# Editing a minibinder against a P27 family phage terminase small subunit

A lone tryptophan stood out in the binding site of this target, a P27 family phage terminase small subunit. The site combined aromatic and methionine side chains on helices with a polar stretch and a proline-rich loop. All structures and binding effects described here were predicted by a model, and none should be taken as an experimental result.

Target sequence: MEEITKWADLKKSSSYKQKRGKIKNSLLRYLDANNAKKEPFTDMVEQYMTLWDTFNQLGIDIARRGVSVNGTHGLKKNDSVPEQQKTNKQMMSILAYLGMNPENLPPPEGDDDDDTI

Starting minibinder, 93 residues: SINPSKIFEEDPLAAALIIYFYISVADLVIYALTDSSKREEAREKVKEKAKKLYRYLKKLFGSFKELKDFLIDNADLLFDVPSQSEMFKELLR

Modelled complex:
Amino acid sequence: MEEITKWADLKKSSSYKQKRGKIKNSLLRYLDANNAKKEPFTDMVEQYMTLWDTFNQLGIDIARRGVSVNGTHGLKKNDSVPEQQKTNKQMMSILAYLGMNPENLPPPEGDDDDDTI
Amino acid sequence: SINPSKIFEEDPLAAALIIYFYISVADLVIYALTDSSKREEAREKVKEKAKKLYRYLKKLFGSFKELKDFLIDNADLLFDVPSQSEMFKELLR
Repeated sequence: MEEITKWADLKKSSSYKQKRGKIKNSLLRYLDANNAKKEPFTDMVEQYMTLWDTFNQLGIDIARRGVSVNGTHGLKKNDSVPEQQKTNKQMMSILAYLGMNPENLPPPEGDDDDDTI
Repeated sequence: SINPSKIFEEDPLAAALIIYFYISVADLVIYALTDSSKREEAREKVKEKAKKLYRYLKKLFGSFKELKDFLIDNADLLFDVPSQSEMFKELLR
């Protein structure tokens, strides 16, 4: 069974649309819970969703061509791999700014004392 | 415990942390696909990040195994491409 190999087919699929909506709504609920569902934070969620589309478009190319391709002088890396990694870093930066990096959260309360009562 | 299928609708912080987790391991999945010699290092780092996530989600999941099963079952949140989602699952198992 072949993987989806066209971005146009992926972005039209009900599966992709439902997942995209689930992610966007989860981010908006997070903003709402923090009294931040307003500009500029809602624009940052839109930027994240644009990067999400780019991430998946590049993922389709990696699936189609693989992570290594034949070059003039032997195997070389598929350029979509480093571009997807750059896109991923931009997505991480947005989420971290919105406060979602657990390393920046306080330790969980109430039960993290290594098996002591 | 809370039904994990309701996390994205009812627990915004938990949902956000889960989304962050998937994005934070995406590079490791791609490196493991690119170079099989890097696969064991990627496995260690993916499991480390999952354990950090579990510290925040312990009250939602009865065990680390339950969190891992949830993350494996929902791997398509990041990876629509089956080869990439299967690599993620391999690294986390």

Each candidate was made from the best design so far, called the parent, and compared with it.

## 1. Methionine in place of Ile23, asparagine in place of Asp27

Methionine in place of Ile23 and asparagine in place of Asp27, both in the binder's first helix, were predicted to boost binding. Methionine kept isoleucine's contacts with target Met91 and Leu95 and its backbone hydrogen bond to Asn88, but traded target Tyr48 and Met92 for Trp52. Asparagine settled against target Gln85 and Asn88, which aspartate had only grazed. A neutral amide may have suited those neighbors better than a charge, though neither edit was tested alone. Both were carried forward.

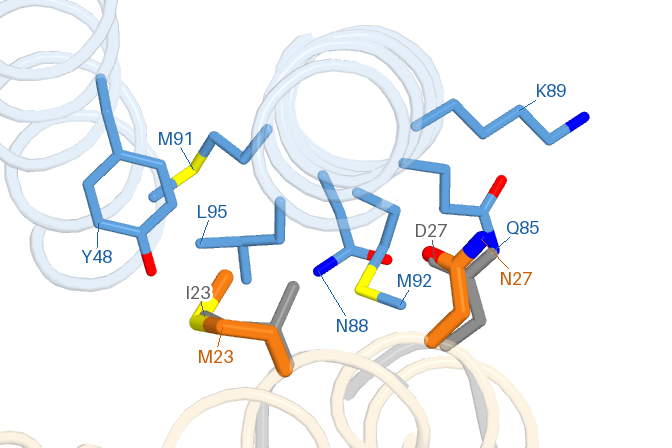
Methionine in place of Ile23 and asparagine in place of Asp27, with old side chains gray, new ones orange, and target residues including Gln85, Asn88, Met91 and Leu95 blue. Here and below, any dashes link polar atoms that lie close in one sampled model; the text follows the consensus of the predictions, so the two can differ.

## 2. Alanine in place of Met23

Alanine in place of Met23 was predicted to be neutral. The backbone hydrogen bond to target Asn88 survived, while contacts with target Trp52, Met91 and Leu95 gave way to Met92. Binder Ile19 and Ile30 picked up target Leu95 and Phe55, respectively, which may have compensated for the shorter side chain. Methionine stayed.

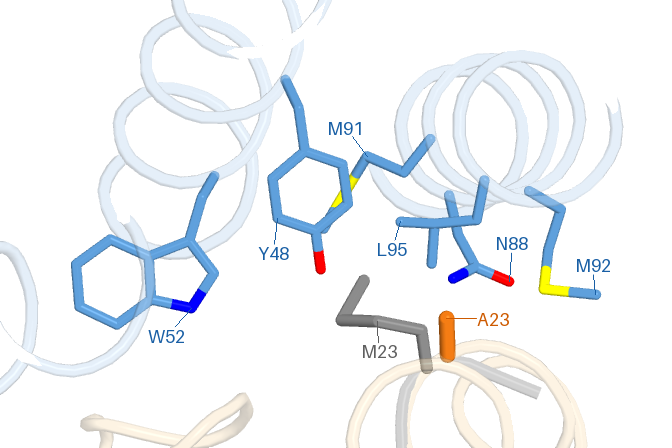
Alanine in place of Met23, with target Trp52, Asn88, Met91, Met92 and Leu95.

## 3. Tryptophan in place of Met23, histidine in place of Ile30

With tryptophan in place of Met23 and histidine in place of Ile30, the candidate was a far poorer predicted binder. In the parent, methionine had lain among hydrophobic target residues and isoleucine against target Gln84. The candidate could not be placed reliably, so its contacts were unknown. Crowding by tryptophan or poor packing by the more polar histidine were both plausible causes. Neither edit was kept.

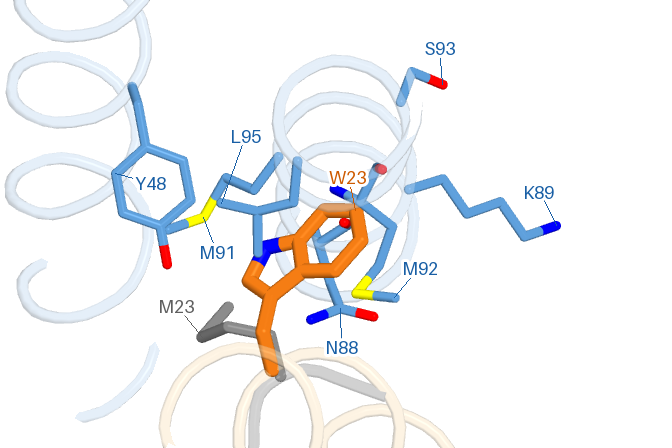
Tryptophan in place of Met23, overlaid on the parent's pose, with target Tyr48, Asn88, Met91, Met92 and Leu95.

## 4. Tyrosine in place of Gln84

Tyrosine in place of Gln84, in the binder's fourth helix, was predicted to stabilize the complex. Glutamine had scarcely reached target Gly59 and the target's own Gln84, whereas tyrosine rested on both and hydrogen-bonded to the latter. Glycine leaves room on a helix surface, which the ring may have filled. Elsewhere, binder Leu77 and Leu78 gained contacts with target Lys19 and Ile23, respectively, while binder Tyr31 loosened from target Gln85. This candidate became the parent.

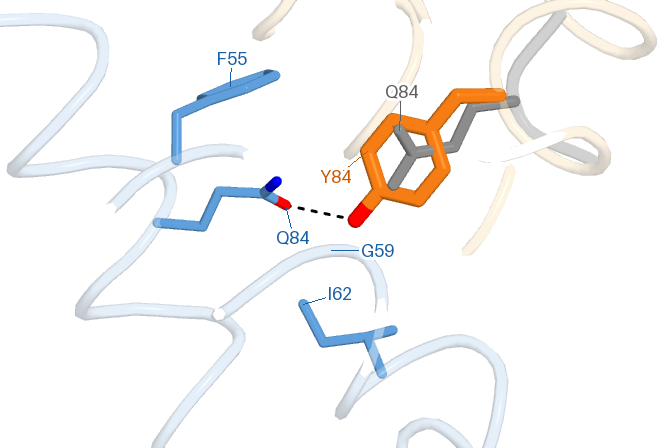
Tyrosine in place of binder Gln84, with target Phe55, Gly59, Ile62 and Gln84.

## 5. Aspartate in place of Tyr31

The candidate with aspartate in place of Tyr31, in the first helix, was predicted to bind more tightly. Tyrosine had only brushed target Gln85, but aspartate formed a hydrogen bond with it. A short acceptor probably matched that amide better than a large, loosely engaged ring. The edit was kept.

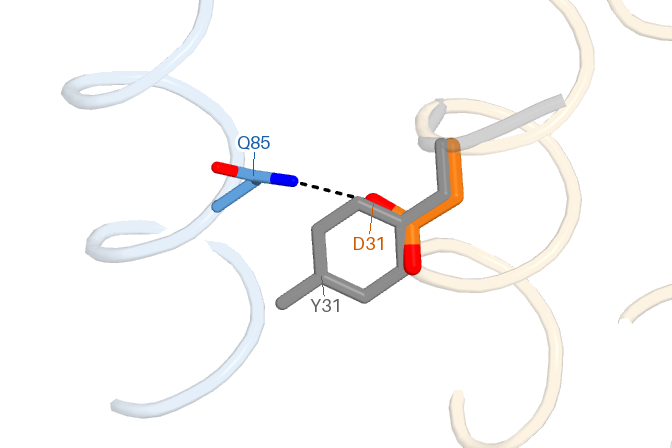
Aspartate in place of Tyr31, with target Gln85.

## 6. Lysine in place of Glu48

Lysine in place of Glu48, in the second helix, left predicted binding about the same. Neither side chain made a lasting contact with the target, which likely explained why reversing the charge mattered so little. The parent was retained.

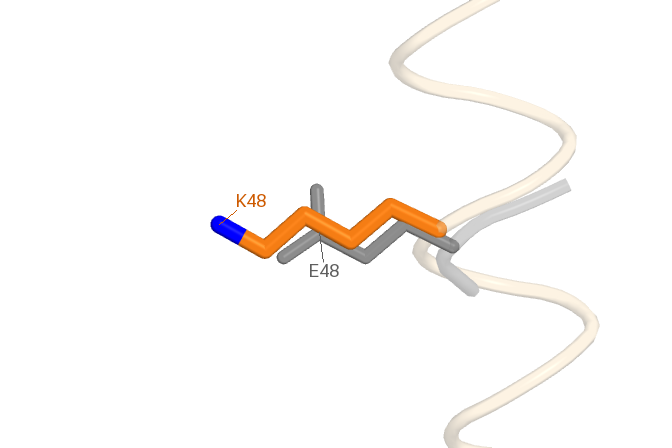
Lysine in place of Glu48, with no target residue near enough to be drawn.

## 7. Serine in place of Tyr20, tyrosine in place of Met23

Serine in place of Tyr20, together with tyrosine in place of Met23, was predicted to destabilize the complex greatly. From the first helix, Tyr20 had spanned target Met92, Leu95, Met100, Asn101 and Pro102, hydrogen-bonding to Asn101. Serine reached only Met100, touching it and bonding to its backbone. The new Tyr23 hydrogen-bonded to target Trp52, while binder Leu78 lost its contact there. Removing the broad aromatic surface at position 20 was a likely cost, but bulk at 23 could also have contributed. Both edits were dropped.

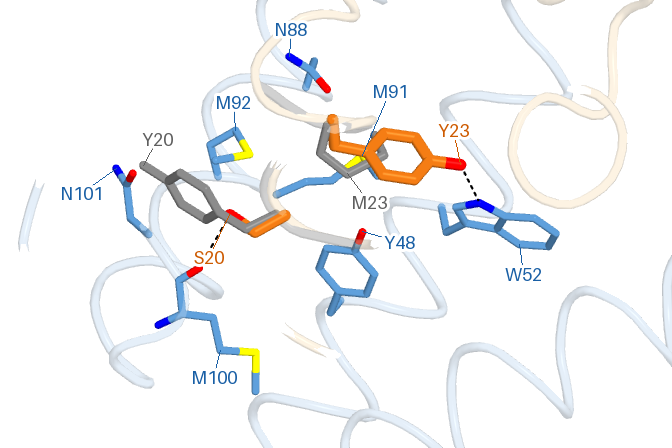
Serine in place of Tyr20 and tyrosine in place of Met23, with target Trp52, Asn88, Met92, Met100 and Asn101.

## 8. Valine in place of Thr34

Valine in place of Thr34, in the first helix, was predicted to diminish binding sharply. Threonine had leaned on target Val67 and Val81, and no trustworthy arrangement emerged for the candidate. The two side chains are similar in size, so the hydroxyl may have mattered, but the contacts did not explain so large an effect. Threonine stayed.

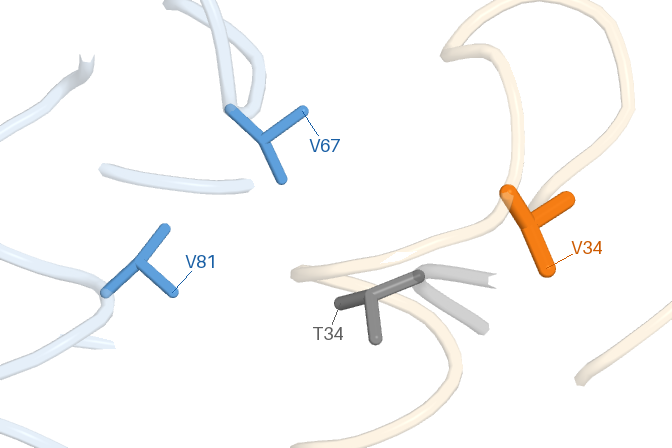
Valine in place of Thr34, with target Val67 and Val81.

## 9. Arginine in place of Lys58

Arginine in place of Lys58, in the second helix, made neither a better nor a poorer predicted binder. Lysine had grazed target Asp111, and arginine merely skimmed target Glu109, Gly110 and Asp111. Either positive side chain seemed adequate beside this acidic stretch, and the edit was not kept.

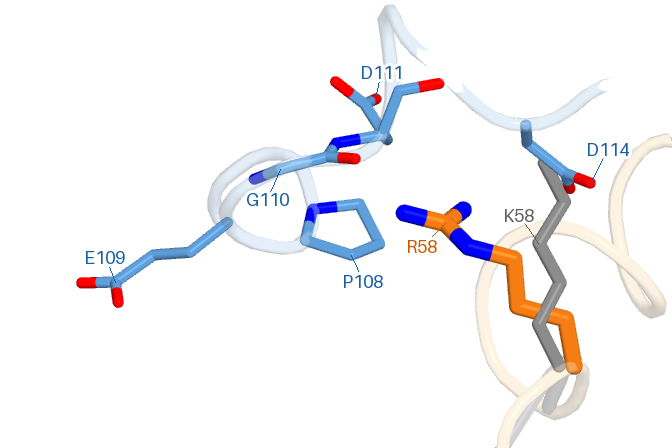
Arginine in place of Lys58, with target Glu109, Gly110 and Asp111.

## 10. Glutamine in place of Leu13, proline in place of Asp80

Glutamine in place of Leu13, in the first helix, and proline in place of Asp80, in a loop, were together predicted to be beneficial. Position 13 remained marginal, near target Tyr30. Proline gave up aspartate's salt bridge to target Lys19 but kept target Tyr16 and added Trp52 and Asn56. Binder Leu78 exchanged its packing against Trp52 for a backbone hydrogen bond to it. Proline sits well against aromatic rings and restricts loop motion, either of which may have helped, although the edits were not separated. Both entered the parent.

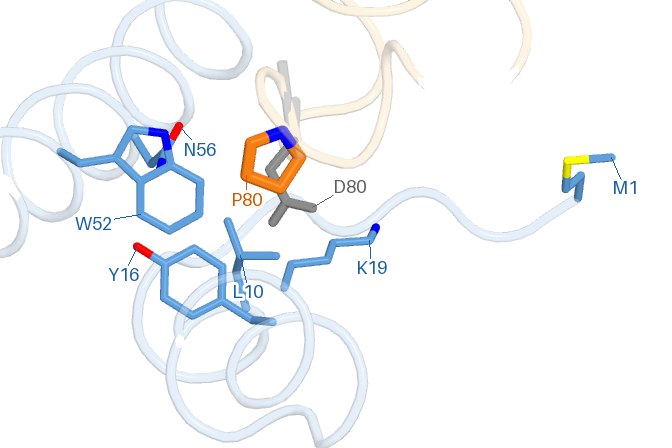
Proline in place of Asp80, with target Tyr16, Lys19, Trp52 and Asn56.

## 11. Lysine in place of Arg55

With lysine in place of Arg55, in the second helix, the candidate was predicted to bind about as tightly as the parent. Arginine's salt bridge to target Asp111 disappeared, leaving a glancing contact with target Pro108. The bridge apparently contributed little, as is common for charge pairs open to water. Arginine was retained.

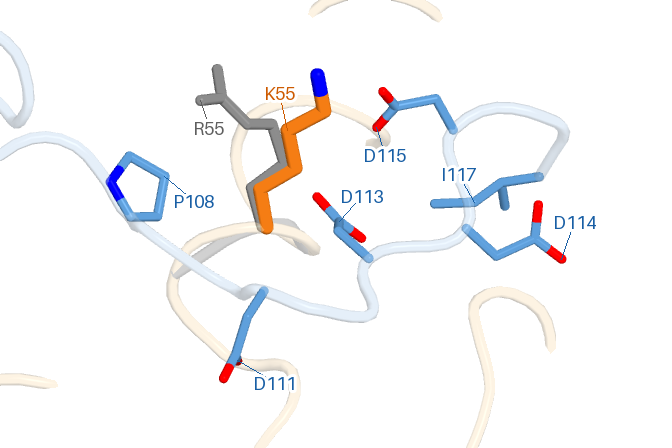
Lysine in place of Arg55, with target Pro108 and Asp111.

## 12. Arginine in place of Lys52, lysine in place of Gly62

Arginine in place of Lys52 and lysine in place of Gly62 were predicted to be neutral as a pair. Arginine preserved the second helix's salt bridge to target Glu103, and loop position 62 had no persistent target contact with either residue. The interface chemistry was little altered, and the parent stood.

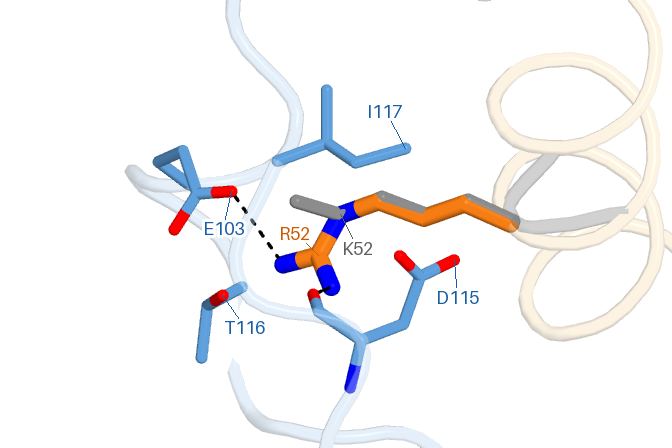
Arginine in place of Lys52, with target Glu103, Asp115, Thr116 and Ile117.

## 13. Leucine in place of Tyr84

Leucine in place of Tyr84 was predicted neither to stabilize nor to destabilize the complex. It kept the contact tyrosine had by then made with target Phe55, but lost target Gly59 and Gln84, including the hydrogen bond. The aromatic ring therefore appeared dispensable in this parent. The edit was not carried forward.

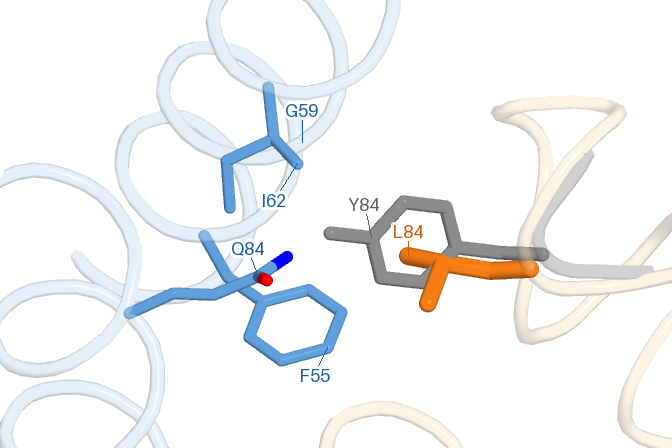
Leucine in place of Tyr84, with target Phe55, Gly59, Ile62 and Gln84.

## 14. Asparagine in place of Gln13

Predicted binding hardly changed with asparagine in place of Gln13. The shorter amide hydrogen-bonded to target Asn34, where glutamine had only brushed target Tyr30 and Leu105. Binder Asp76 meanwhile lost its salt bridge to target Lys19, so the changes may have cancelled, or both may have been minor. Glutamine stayed.

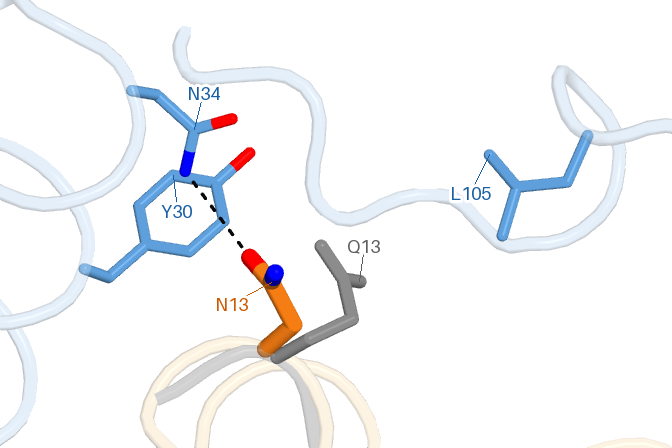
Asparagine in place of Gln13, with target Tyr30, Asn34 and Leu105.

## 15. Arginine in place of Lys52, glutamate in place of Tyr84

Arginine in place of Lys52 with glutamate in place of Tyr84 gave a comparable predicted binder. This time arginine did not hold the bridge to target Glu103. Glutamate kept the hydrogen bond to target Gln84 but lost the ring's packing. Position 84 thus seemed tolerant, and the contacts did not fully explain tyrosine's earlier advantage over glutamine. Neither edit was adopted.

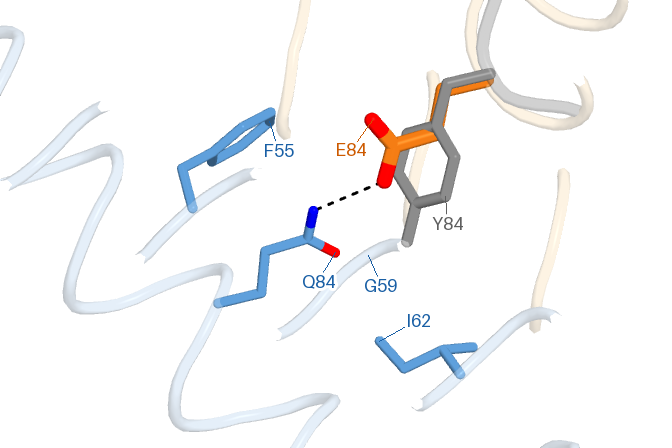
Glutamate in place of Tyr84, with target Phe55, Gly59, Ile62 and Gln84.

## 16. Serine in place of Asn27

Serine in place of Asn27 was predicted to be neutral. Asparagine had rested against target Gln85 and Asn88, while serine made side-chain and backbone hydrogen bonds to Gln85. Either small polar residue seemed to suit this surface, and the parent was unchanged.

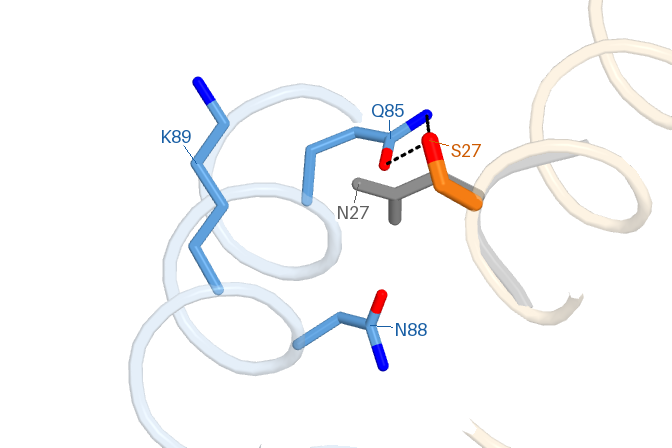
Serine in place of Asn27, with target Gln85, Asn88 and Lys89.

## What the predictions favored

Candidate 10 was the best design overall and a far better predicted binder than the start. It differed by carrying Gln13, Met23, Asn27, Asp31, Pro80 and Tyr84.

Final sequence: SINPSKIFEEDPQAAALIIYFYMSVANLVIDALTDSSKREEAREKVKEKAKKLYRYLKKLFGSFKELKDFLIDNADLLFPVPSYSEMFKELLR

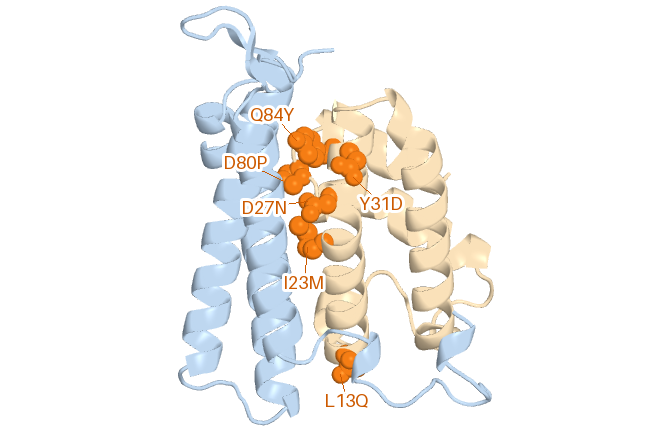
The whole final complex, with the target pale blue, the binder pale orange and side chains that differ from the start as orange spheres.

The predictions favored a first helix that matched the target's changing surface. Binder Tyr20 covered the hydrophobic patch around target Met92, Leu95 and Met100, with methionine or alanine nearby at position 23. Further along, a small neutral polar residue at 27 and aspartate at 31 suited target Gln85, while binder Ile30 met target Phe55 and binder Thr34 met the target's valines.

Around target Trp52 and Phe55, the favored design offered proline at 80 and tyrosine at 84, where leucine or glutamate also served. Edits to the second helix's charged residues made little predicted difference. The changes to avoid were valine at 34 and a large aromatic at 23 combined with the loss of binder Tyr20 or Ile30.